Scientist: The surface this minibinder covers on ribonuclease P protein component 2 is mostly helical, with hydrophobic side chains among charged ones and a loop alongside.

The target is: MKALKPTMREKKRYLLVEGNDLRKNVEKAILDFIGVLGFSKIGLEWIKEDKNSAVISVNREMIDSVRASLCIWPKKMEVKMVSGTLKGLRTKVHKI

The starting binder, our first baseline, is: SRELRELKRERRRLERMIRVVRQVIRELEAIFSGKARVSEASEIVRELLAQRTEAFARQALEDLKEILKELERRLREVKRRIRRLQ

Colleague: All the structures and binding changes we discuss are computed, not measured.

Scientist: Binder Leu48, in helix 2, rests against target Ile72. Is L48F harmful or helpful to the complex?

Colleague: Very harmful, in the prediction. No reliable bound arrangement emerges, so contacts cannot explain why.

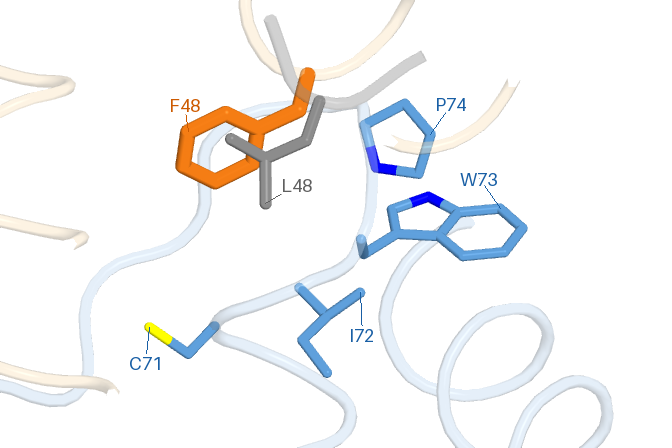
L48F, with the old side chain gray, the new one orange, and target Cys71 through Pro74 blue. Throughout, dashed lines are the polar contacts of just the one model drawn; the description keeps to bonds found in a majority of the models.

Scientist: Binder Glu70, in helix 3, touches the similarly charged target Asp64. Does E70Y undermine the baseline?

Colleague: Yes, predicted binding falls sharply, and the binder's placement is uncertain. A bulky ring may cost more than relieving the repulsion gains.

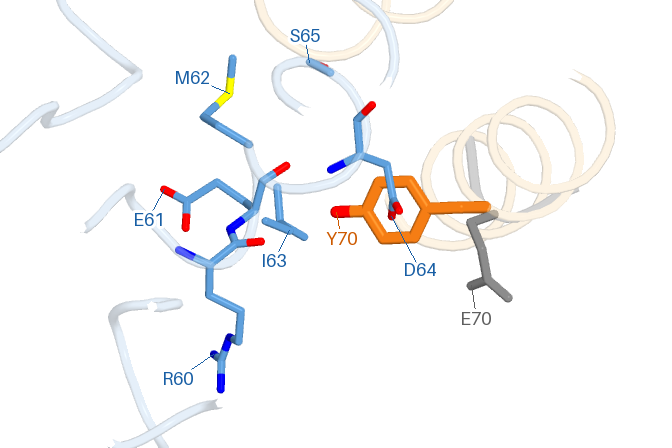
E70Y laid onto the earlier pose, near target Glu61 and Asp64.

Scientist: Binder Phe56, in helix 3, lies against target Lys76. Is F56A likely to strengthen binding?

Colleague: Yes, likely, and it becomes the baseline. Alanine only grazes Lys76, binder Met17 loses target Ile34, and binder Arg9 nears the like-charged target Lys41. These contacts don't explain the gain, though a large ring may suit this loop poorly.

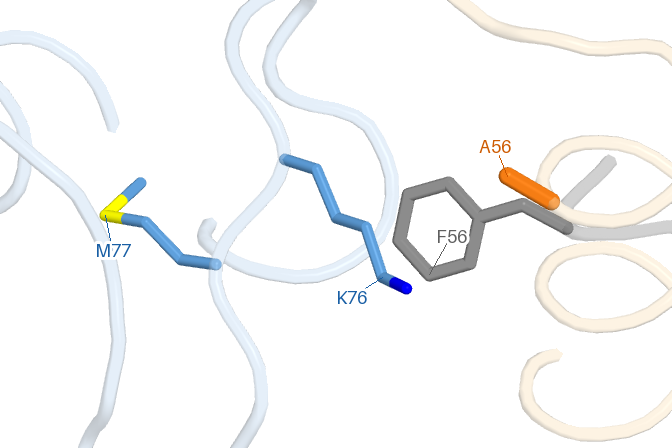
F56A beside target Lys76 and Met77.

Scientist: Binder Ile67, in helix 3, sits against target Arg67 and Ala68. Does I67F help or harm?

Colleague: It is predicted to do great harm, leaving no dependable docking. The ring may be too large to fit against the target helix.

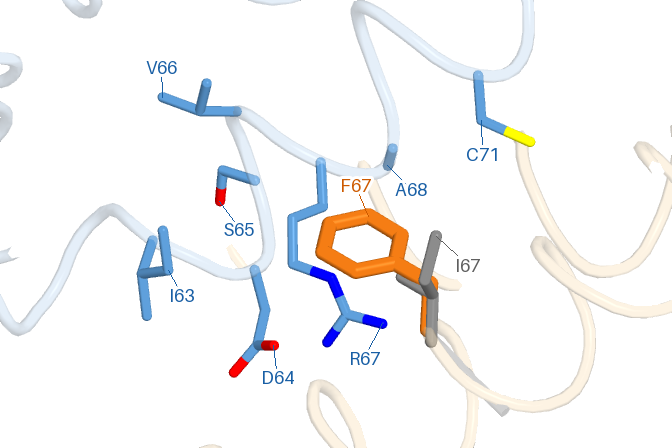
I67F laid onto the earlier pose, near target Arg67 and Ala68.

Scientist: Binder Val21 grazes target Phe33 and Ala68, binder Ala60 grazes target Cys71, and binder Glu70 meets target Asp64. Does V21Y/A60I/E70K undermine the baseline?

Colleague: Yes, severely in the model, with no clear binding position. Lysine should suit aspartate, so crowding from the other two is plausible, but no substitution is isolated.

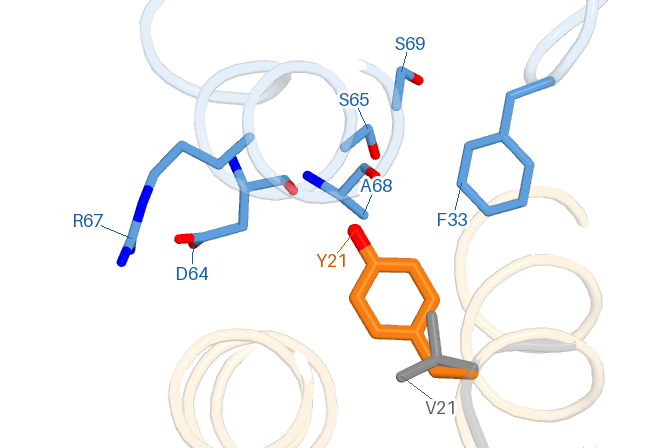
V21Y laid onto the earlier pose, near target Phe33 and Ala68.

Scientist: In binder helix 1, Arg13 touches target Met62, and Met17 touches target Phe33 and Ser65. Binder Ile67 still meets target Arg67 and Ala68. Is R13F/M17Y/I67D likely to strengthen binding?

Colleague: No, it probably weakens it greatly, and the complex is poorly defined. Two added rings or a partly buried charge could be responsible.

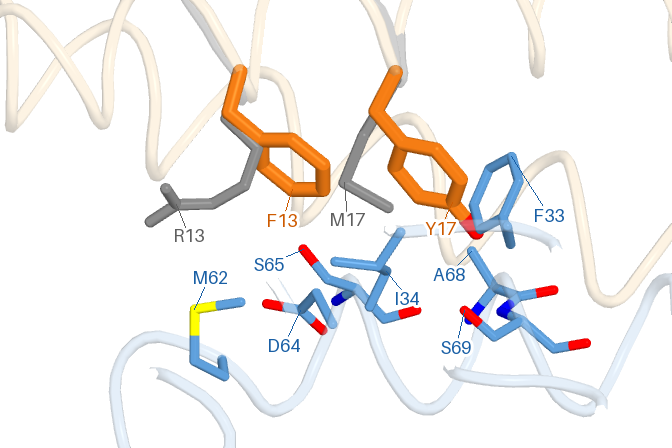
R13F/M17Y laid onto the earlier pose, near target Phe33, Met62 and Ser65.

Scientist: Take binder Met17 alone, against target Phe33 and Ser65. Is M17E harmful or helpful?

Colleague: Very helpful, by prediction, and it joins F56A in the baseline. Glutamate keeps the Phe33 contact and hydrogen-bonds to Ser65, as binder Arg13 now does too. Its carbon stem probably supplies packing while its tip satisfies the serine hydroxyl.

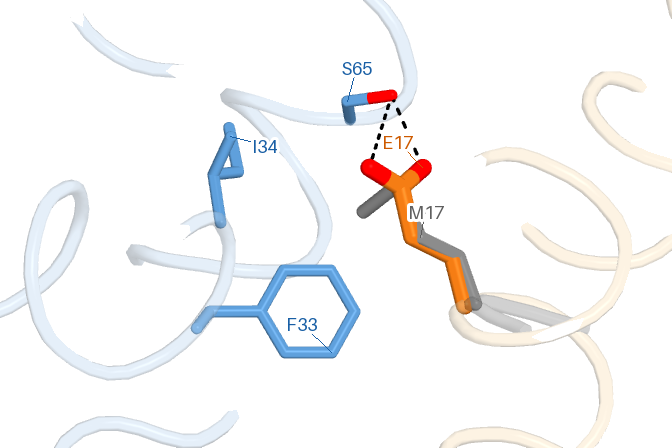
M17E beside target Phe33, Ile34 and Ser65.

Scientist: Does I67M undermine what binder Ile67 does against target Arg67 and Ala68?

Colleague: Yes, computed binding is weaker. Methionine keeps both contacts and also reaches target Cys71, but its flexible chain may fit less snugly than compact, branched isoleucine.

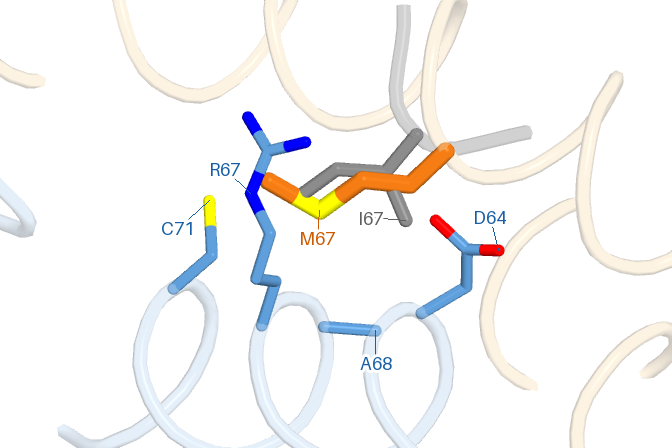
I67M beside target Arg67, Ala68 and Cys71.

Scientist: Binder Glu17 now touches target Phe33 and hydrogen-bonds to target Ser65. Is E17F likely to strengthen binding?

Colleague: No, much weaker binding is expected. The ring touches target Phe33, Ser65 and Ala68, and binder Ile44 gains Phe33. However, both hydrogen bonds to Ser65 vanish, binder Arg13 leaves target Met62, and binder Val20 leaves Phe33. Hydrophobic contact apparently cannot replace that polar network.

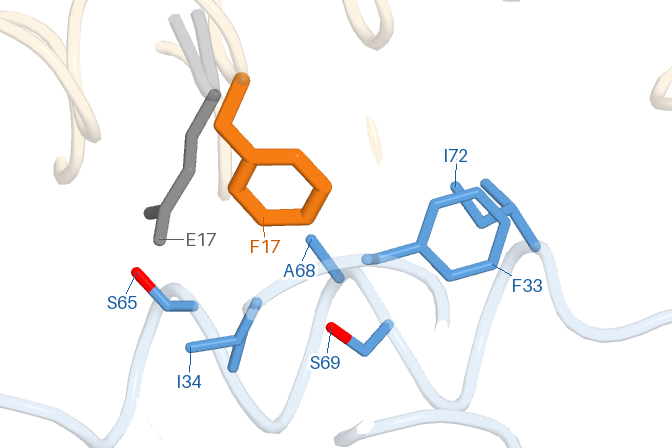
E17F beside target Phe33, Ser65 and Ala68.

Scientist: Binder Ile44 meets target Ile72. Arg52, in a binder loop, hydrogen-bonds to the backbone of target Cys71 and Trp73 and, like binder Ala56, touches target Lys76. Is I44L/R52M/A56Y harmful or helpful?

Colleague: Very harmful, as modelled. Leucine holds no consistent contact, methionine touches target Pro74, and binder Glu47 loses that proline. Tyrosine touches Lys76 and hydrogen-bonds to the backbone of target Met77. Losing arginine's hydrogen bonds is a plausible cause, though not separable from the rest.

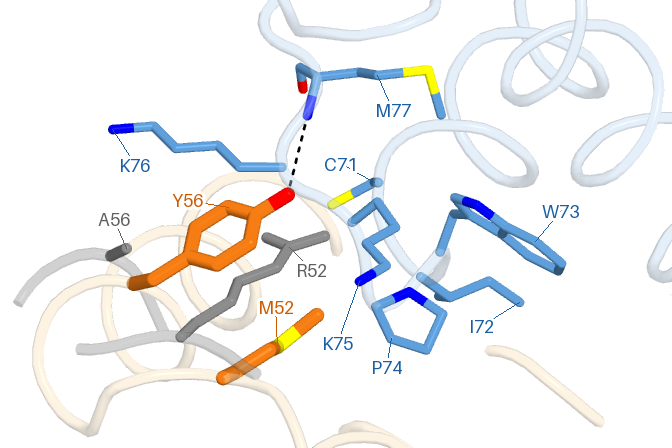
R52M/A56Y beside target Cys71 through Met77.

Scientist: Binder Leu48 still rests on target Ile72. Does L48F undermine the present baseline?

Colleague: No, it keeps pace in the prediction, though leucine stays. The ring retains the Ile72 contact. Unlike in the first round, F56A and M17E are present, and perhaps they steady the complex enough to accommodate it.

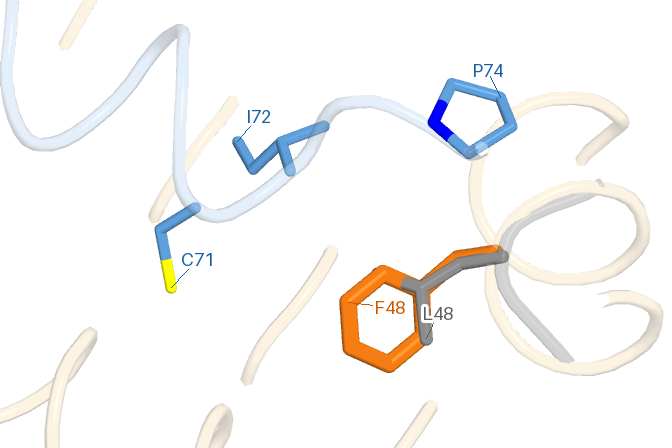
L48F beside target Cys71, Ile72 and Pro74.

Scientist: Binder Gln51 touches target Pro74, binder Arg52 holds the target backbone and touches Lys76, and binder Glu70 meets target Asp64. Is Q51F/R52V/E70I likely to strengthen binding?

Colleague: No, it probably weakens it drastically, and no trustworthy arrangement results. Valine cannot make arginine's side-chain hydrogen bonds, but any of the three substitutions may contribute.

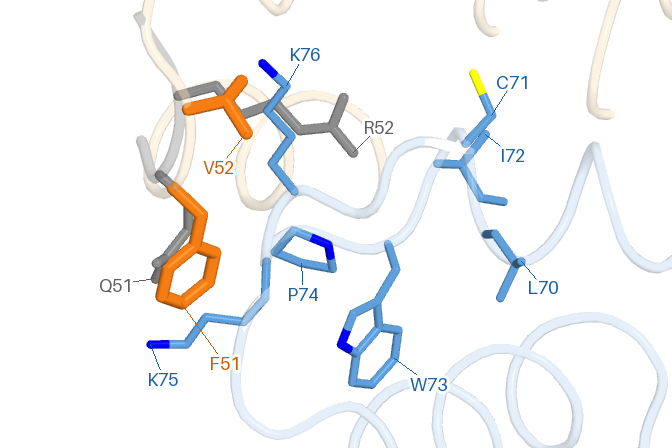
Q51F/R52V laid onto the earlier pose, near target Cys71, Trp73 and Pro74.

Scientist: Binder Ile44, in helix 2, leans on target Ile72. Is I44V harmful or helpful?

Colleague: Neither; it is predicted to be roughly neutral and is not kept. The shorter valine hardly reaches Ile72, suggesting this contact contributes little.

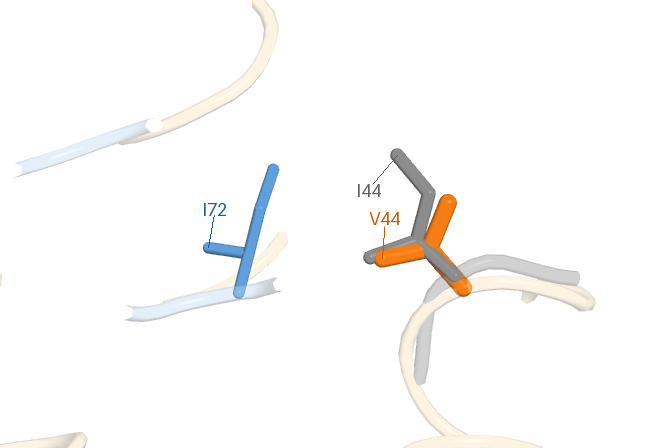
I44V beside target Ile72.

Scientist: Besides that Ile44 contact, binder Leu71 meets target Asp64, and binder Arg74 grazes target Glu61. Does I44L/L71I/R74V undermine the baseline?

Colleague: No, computed binding holds level, and the baseline stays. Leucine skims target Ile72, isoleucine keeps Asp64, and valine just brushes Asp64. These positions seem tolerant, although opposing effects could cancel.

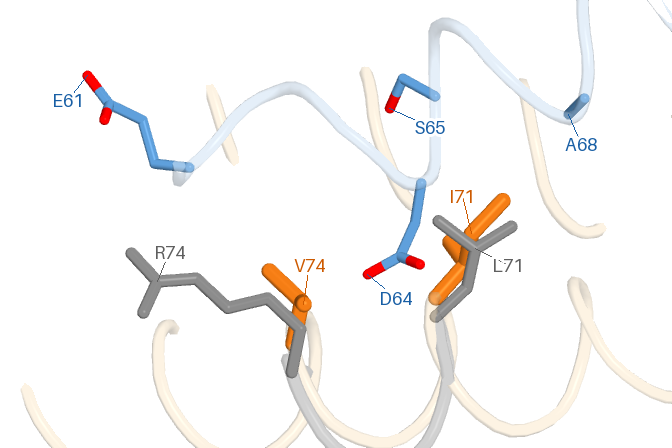
L71I/R74V beside target Glu61 and Asp64.

Scientist: Binder Glu47 touches target Pro74, binder Ala56 touches target Lys76, and binder Glu70 remains against the like-charged target Asp64. Is E47W/A56E/E70G likely to strengthen binding?

Colleague: Yes, likely, and all three enter the baseline. Tryptophan lies against Pro74, glutamate forms a salt bridge with Lys76 despite nearby target Glu78, and glycine scarcely meets Asp64. Binder Gln51 shifts its packing from Pro74 to Lys76 and hydrogen-bonds to both backbones. Binder Leu48 loses target Ile72, and binder Arg52 loses its bond to target Trp73. Ring packing on proline, charge pairing and reduced repulsion could each help, but none can be credited alone.

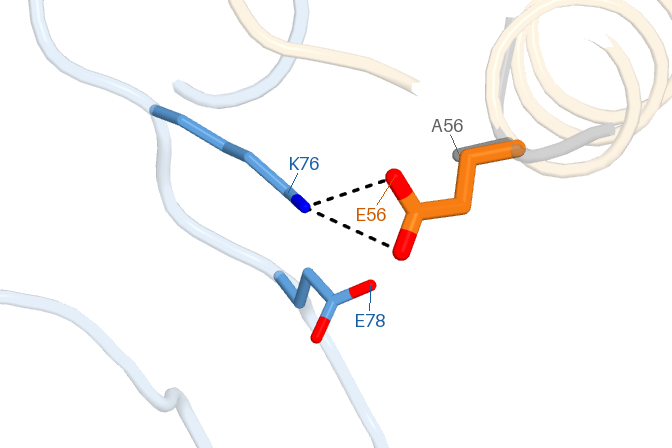
A56E near target Lys76 and Glu78, with the old binder laid onto the new pose.

Scientist: Binder Arg74, in helix 3, now rests against target Glu61. Is R74K harmful or helpful?

Colleague: Roughly neutral in the model, so arginine stays. Lysine makes only glancing contact with Glu61, and binder Leu71 loses target Ser65, suggesting neither contact matters much.

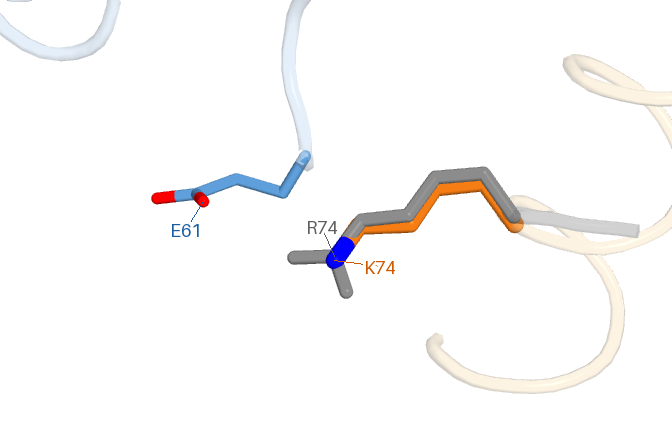
R74K beside target Glu61.

Scientist: Which design ranks best overall?

Colleague: The one carrying M17E/E47W/F56E/E70G relative to the start. It has far better predicted binding and a confidently modelled interface.

Its sequence is: SRELRELKRERRRLEREIRVVRQVIRELEAIFSGKARVSEASEIVRWLLAQRTEAEARQALEDLKEILKGLERRLREVKRRIRRLQ

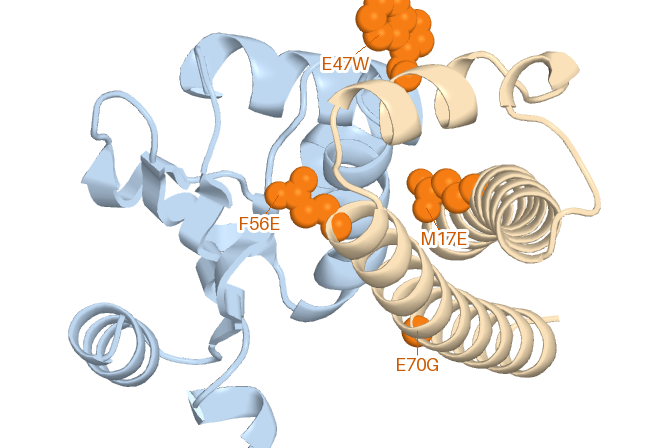
The final complex, with the target pale blue, the binder pale orange, and side chains that differ from the start as orange spheres.

Scientist: What does this target want from a binder?

Colleague: Against the target helices, the predictions favor glutamate at binder position 17, touching target Phe33 and joining binder Arg13 in hydrogen bonding to target Ser65. At binder position 67, they favor compact, hydrophobic isoleucine against target Arg67 and Ala68.

Around the target loop, they favor keeping binder Gln51 and Arg52 as hydrogen-bond partners for the backbone, though neither is changed alone. Binder Trp47, Glu56 and Gly70 are favored as a set: a ring on target Pro74, an acid by target Lys76, and no side chain by target Asp64.

Binder positions 44, 71 and 74 appear more forgiving, while position 48 depends on the rest of the design. The predictions argue against phenylalanine at binder positions 17, 56 and 67, methionine at 67, and tyrosine at 70.